Scientist: The target is inorganic diphosphatase from Hymenobacter: MRVSVSLSAVLLGAGLVSCGTDYADLPTFSTERKLLQVVVEMPAGTNYVQHVNPATNKLERSQQAGSDELIEFLPVPGNLGFVPGTRSPDRSPNPAGPLPTLVLAESQPAGTVLEVLPVALLTLDVNGTLQNVLLSVPARPARRILPDATDWTTLNRRYPGVRASLSLWFQHRTRETRIVGWKDEKAAEKEVRNWMK

The starting nanobody, numbered sequentially along its chain, is: EVQLVESGGGVVQPGRSLRLSCAASGFTLSNYRMHWVRQAPGKGLEWIGNIRHTGKTNYNPSLKSLVTISRDDSTNTLYLQMNSLRAEDTAIYYCARAGAYLFRREYLDYWGKGTLVTVSS

Colleague: All structures and outcomes here are computed predictions, with no experimental confirmation.

Scientist: Y101S changes the binder's CDR3. The starting design has no reliable pose, so the tyrosine's contacts are unknown. What's this replacement likely to do to binding?

Colleague: Likely enhance it, making this mutant the running best. S101 only grazes target Q131, so the benefit may come from removing a bulky ring.

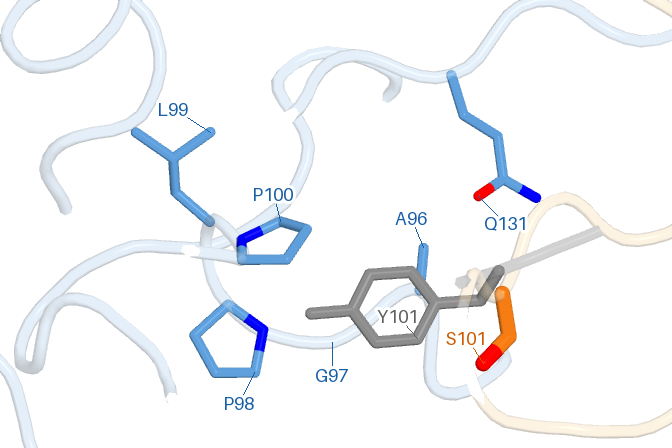
Y101S near target P100 and Q131, with the old side chain gray, the new one orange and target residues blue. Throughout, dashed lines are the polar contacts of just the one model drawn; only those that persist from model to model count as bonds in the text.

Scientist: N31Q+H53K+A98H+E106T spans all three CDRs. Binder N31 and H53 form backbone hydrogen bonds with target L130 and G128, respectively. H53 also bonds to target D125, A98 brushes target T129, and E106 bonds to target N127. Should I prioritize this mutant?

Colleague: No, predicted binding falls sharply, and no credible pose remains. Disrupted contacts along that stretch may be responsible, but no single replacement can be blamed.

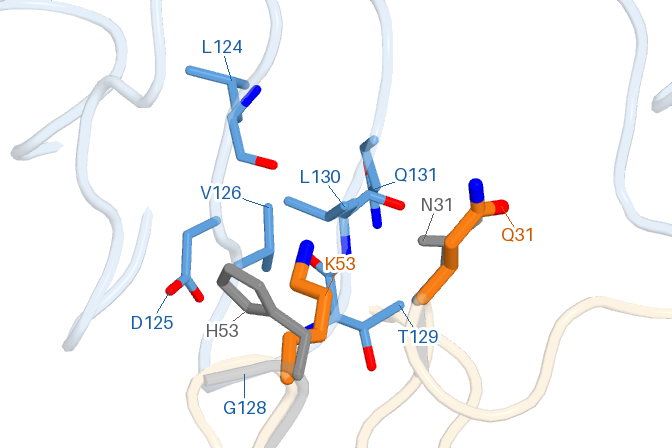
H53K and N31Q overlaid on the earlier pose, near target D125, G128 and L130.

Scientist: In CDR1, R33 hydrogen-bonds to the backbone of target N127, while its own backbone bonds to target G128 and T129. Is predicted binding stronger or weaker with R33A?

Colleague: Stronger, so it joins the running best. Alanine keeps the bonds to G128 and T129, and binder A98 gains a backbone bond to T129, although binder R52 loses its bonds to N127. A small side chain probably lets the backbones fit together better.

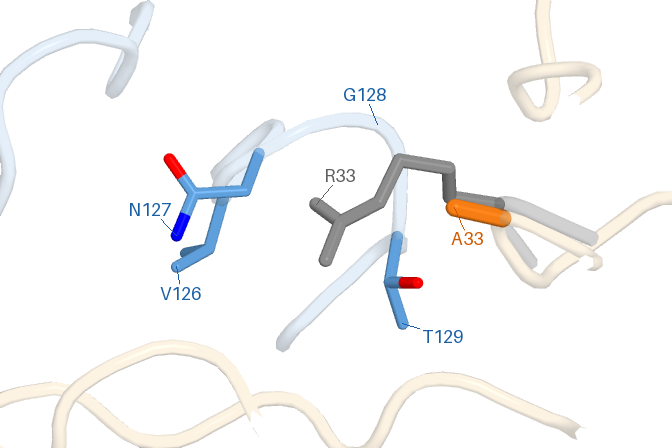
R33A beside target N127, G128 and T129.

Scientist: A98, in CDR3, now has that backbone bond to target T129. What's A98Q likely to do?

Colleague: Likely nothing, so the running best stands. Glutamine keeps the bond and adds one to the backbone of target N127, but extra hydrogen bonds bring no evident gain here.

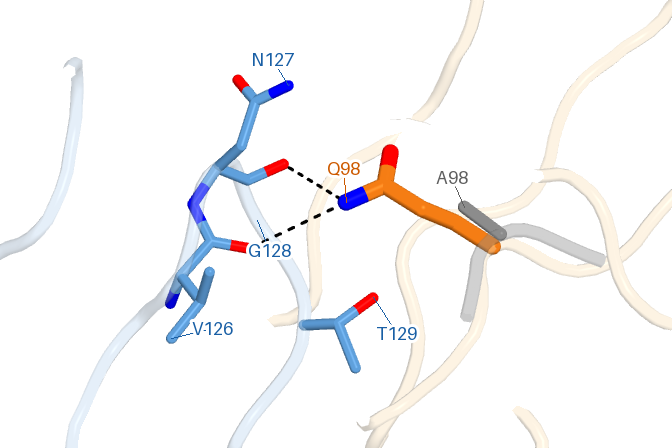
A98Q beside target N127 and T129.

Scientist: Consider Y32H+T54S+A98Q+E106P. In CDR1, Y32 rests against target D90 and T129; in CDR2, T54 skims target D125 and R178. In CDR3, A98 bonds to target T129 and E106 now just reaches target N127. Is this mutant a priority?

Colleague: Yes, predicted binding rises, and it becomes the running best. H32 keeps contact with T129, S54 skims D125, Q98 bonds to N127 and T129, and P106 lies against N127. Binder H53 loses its contact with D125. A98Q alone is neutral, so the gain presumably involves the other replacements or their combination.

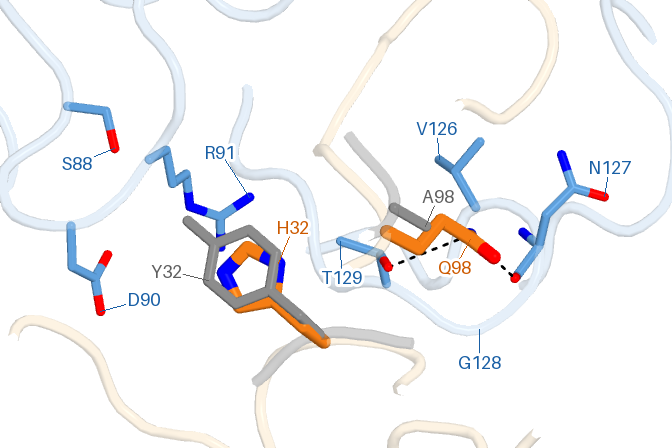
Y32H and A98Q near target D90, N127 and T129.

Scientist: L102, in CDR3, nestles against target V133, F170 and R173. Should I expect stronger or weaker binding from L102V?

Colleague: Weaker, so leucine stays. Valine still meets V133 and F170 and gains a backbone bond to target Q131, but loses R173. It is probably too short to fill this largely hydrophobic site.

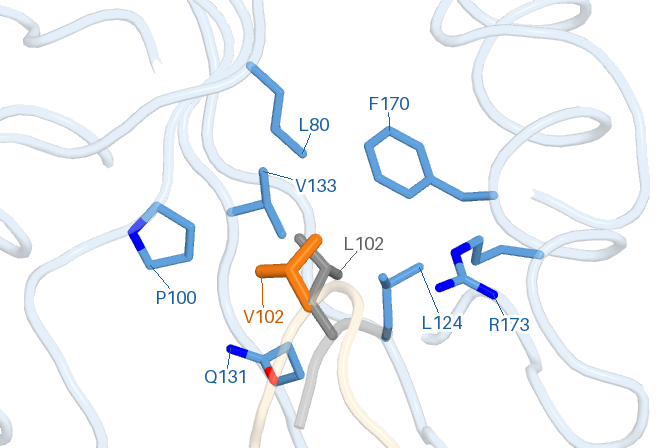
L102V among target Q131, V133, F170 and R173.

Scientist: A33R restores the CDR1 arginine, where alanine holds target G128 and T129 through its backbone. What's the likely effect on binding?

Colleague: It likely diminishes, so alanine stays. Arginine adds hydrogen bonds to target N127, but binder Q98 loses a bond to T129 and binder L102 loses contact with target F170. As before, bulk here seems to disturb the surrounding fit.

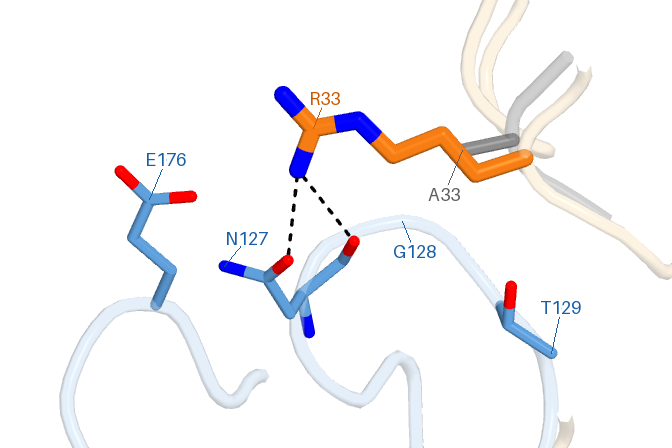
A33R near target N127, G128 and T129.

Scientist: L102H puts histidine in place of the CDR3 leucine against target V133, F170 and R173. Should I prioritize it?

Colleague: No, modelled binding falls. Histidine instead bonds to target E41 and lies against target P98 and P100, while binder F103 loses target V49, I71 and W169. A polar ring apparently draws the loop off its hydrophobic site.

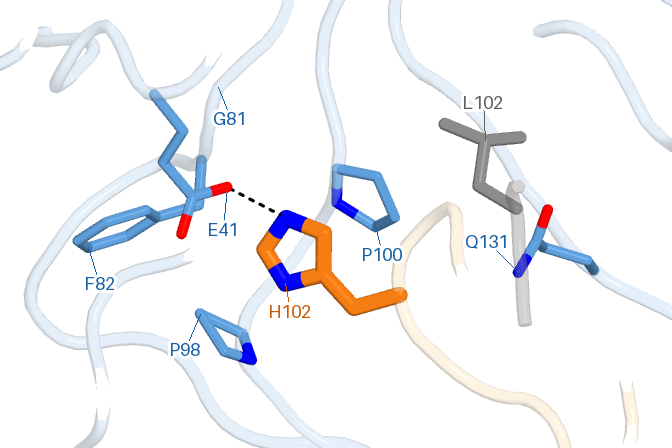
L102H near target E41, P98 and P100, with the old binder overlaid on the new pose.

Scientist: F27, in CDR1, leans on target D90. Which word fits predicted binding for F27E, stronger or weaker?

Colleague: Weaker, so phenylalanine remains. Glutamate still touches D90, bringing negative charges together. Their repulsion probably outweighs the bond that binder H53 regains with target D125.

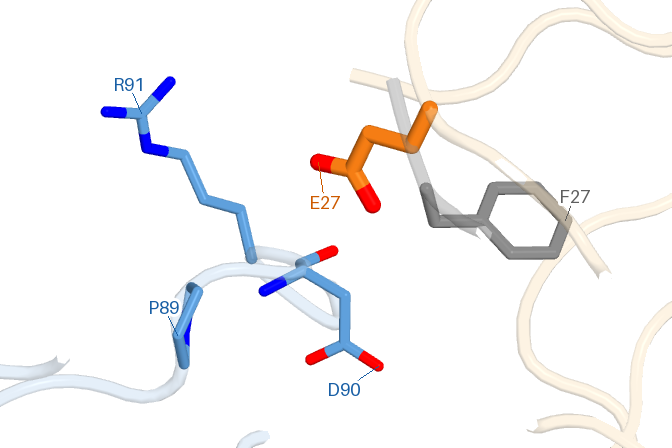
F27E beside target P89, D90 and R91.

Scientist: R52, in CDR2, contacts target G128 and forms a salt bridge with target E176. What's R52M likely to do to binding?

Colleague: Likely very little, and the running best keeps arginine. Methionine preserves the G128 contact without the salt bridge, suggesting that the charge pair contributes little overall.

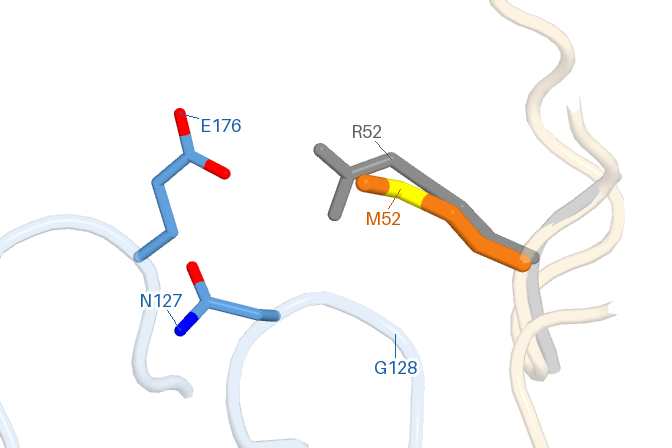
R52M near target G128 and E176.

Scientist: Its neighbour H53 touches target L130 and shares a backbone hydrogen bond with target G128. Does H53Y deserve priority?

Colleague: Yes, predicted binding rises, and this mutant becomes the running best. Tyrosine keeps both contacts and also presses against target D125, while binder S101 gains a backbone bond to target Q131. The larger ring may cover these target strands more fully.

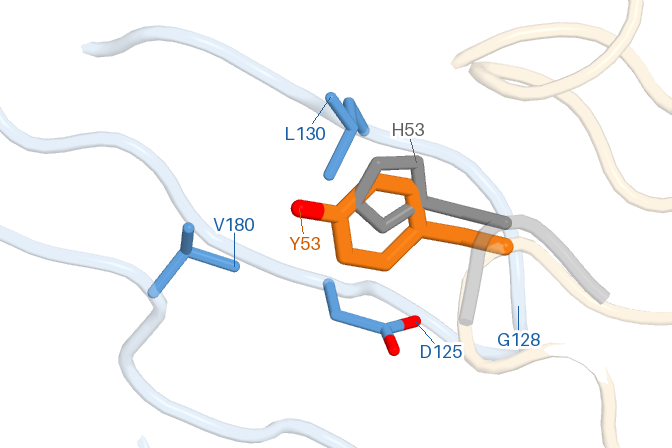
H53Y among target D125, G128 and L130.

Scientist: Y53M replaces that CDR2 tyrosine, which lies across target D125 and L130. Stronger or weaker in the prediction?

Colleague: Far weaker, so tyrosine stays. There is no dependable pose from which to read contacts. Since histidine and tyrosine both fit, a flat ring may provide support that flexible methionine cannot.

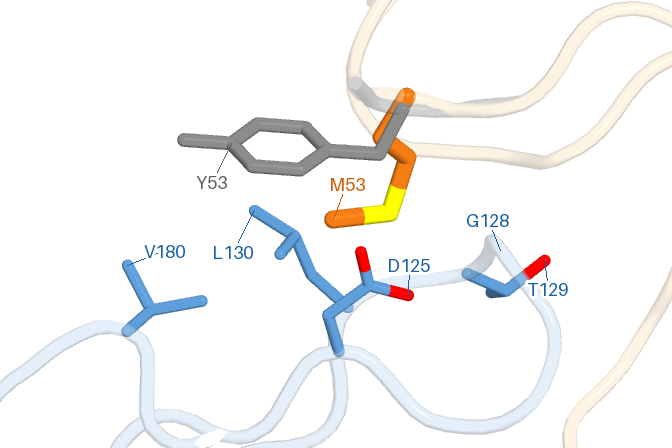
Y53M overlaid on the earlier pose, near target D125, G128 and L130.

Scientist: Y110, in CDR3, bonds to the backbone of target R91 and sits against target S92 and P93. How is Y110H likely to affect binding?

Colleague: Likely hardly at all, so it isn't carried forward. Histidine loses the hydrogen bond but still covers S92 and P93, suggesting that the bond is dispensable.

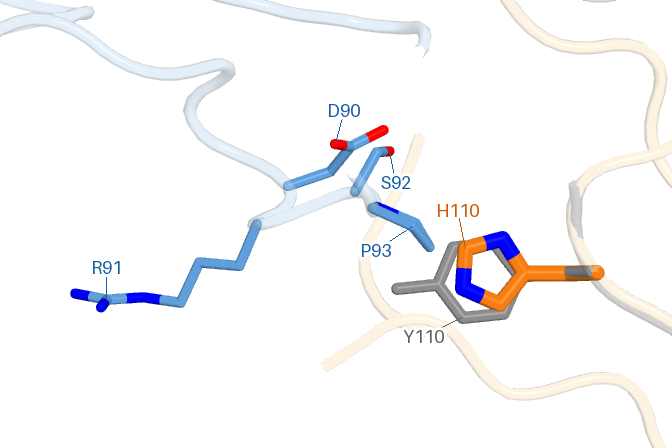
Y110H beside target R91, S92 and P93.

Scientist: P106, in CDR3, rests on target N127. Should I prioritize P106S?

Colleague: No, expected binding falls. Serine hydrogen-bonds to N127, but binder R97 loses its salt bridge with target D90, and binder S101 its bond to target Q131. Proline's rigidity may help hold CDR3 in a shape that supports those contacts.

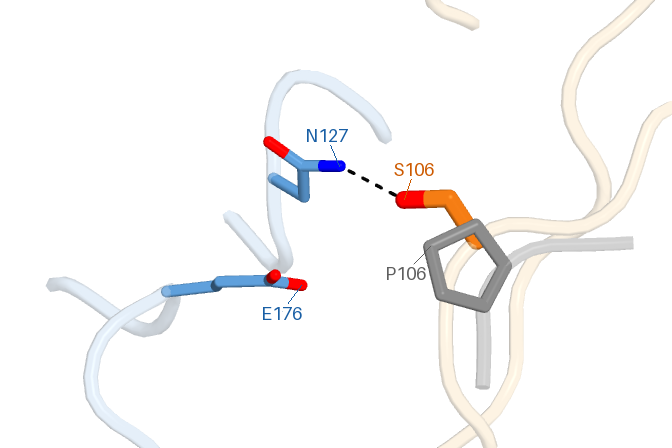
P106S near target N127 and E176.

Scientist: R104, also in CDR3, makes only glancing contact with target E69 and P95. Is R104K predicted to bind more strongly or more weakly?

Colleague: Neither; it's about equal, and arginine stays. Lysine grazes target E69 and N127, and binder F103 loses contact with target W169. Keeping the charge at a peripheral position probably changes little.

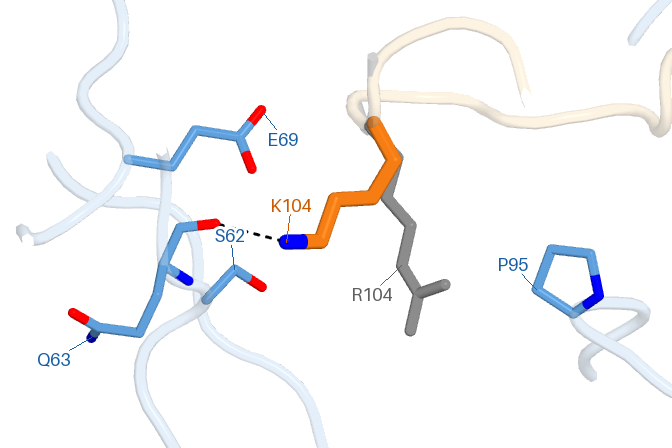
R104K near target E69 and P95.

Scientist: Which design is best overall?

Colleague: The one carrying Y32H+R33A+H53Y+T54S+A98Q+Y101S+E106P. It has a confidently modelled interface and far better predicted binding than the start: EVQLVESGGGVVQPGRSLRLSCAASGFTLSNHAMHWVRQAPGKGLEWIGNIRYSGKTNYNPSLKSLVTISRDDSTNTLYLQMNSLRAEDTAIYYCARQGASLFRRPYLDYWGKGTLVTVSS

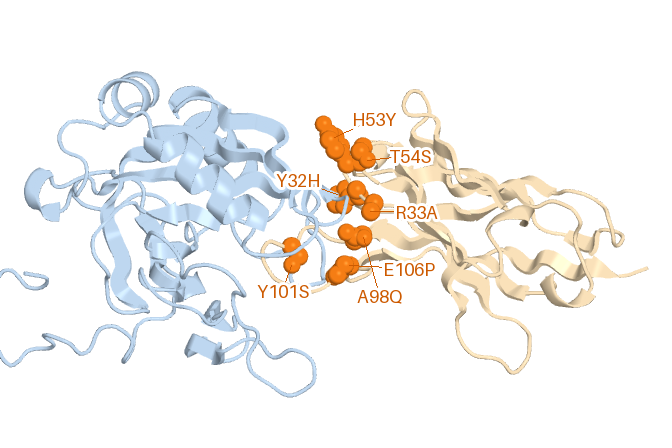
The final complex, with the target pale blue, the binder pale orange and side chains that differ from the start as orange spheres.

Scientist: What does this target want from a binder?

Colleague: The predictions favor backbone pairing with the target's strands and turn from D125 to Q131, through binder N31, A33, Y53, Q98 and S101. They prefer small side chains at binder positions 33 and 101, an aromatic ring at 53, with tyrosine the best tried, and proline over serine at 106.

They also favor hydrophobic anchors in CDR3: L102 against target L80, V133 and F170, and F103 against target M42, V49, I71 and W169, though F103 is never varied. Binder R97 supplies a positive partner for target D90, while positions 52, 104 and 110 tolerate the replacements tried.

They argue against a negative charge at binder position 27, arginine at 33, methionine at 53, and a shorter or polar residue at 102. An added hydrogen bond is no guarantee of better predicted binding, especially when neighbouring contacts are lost.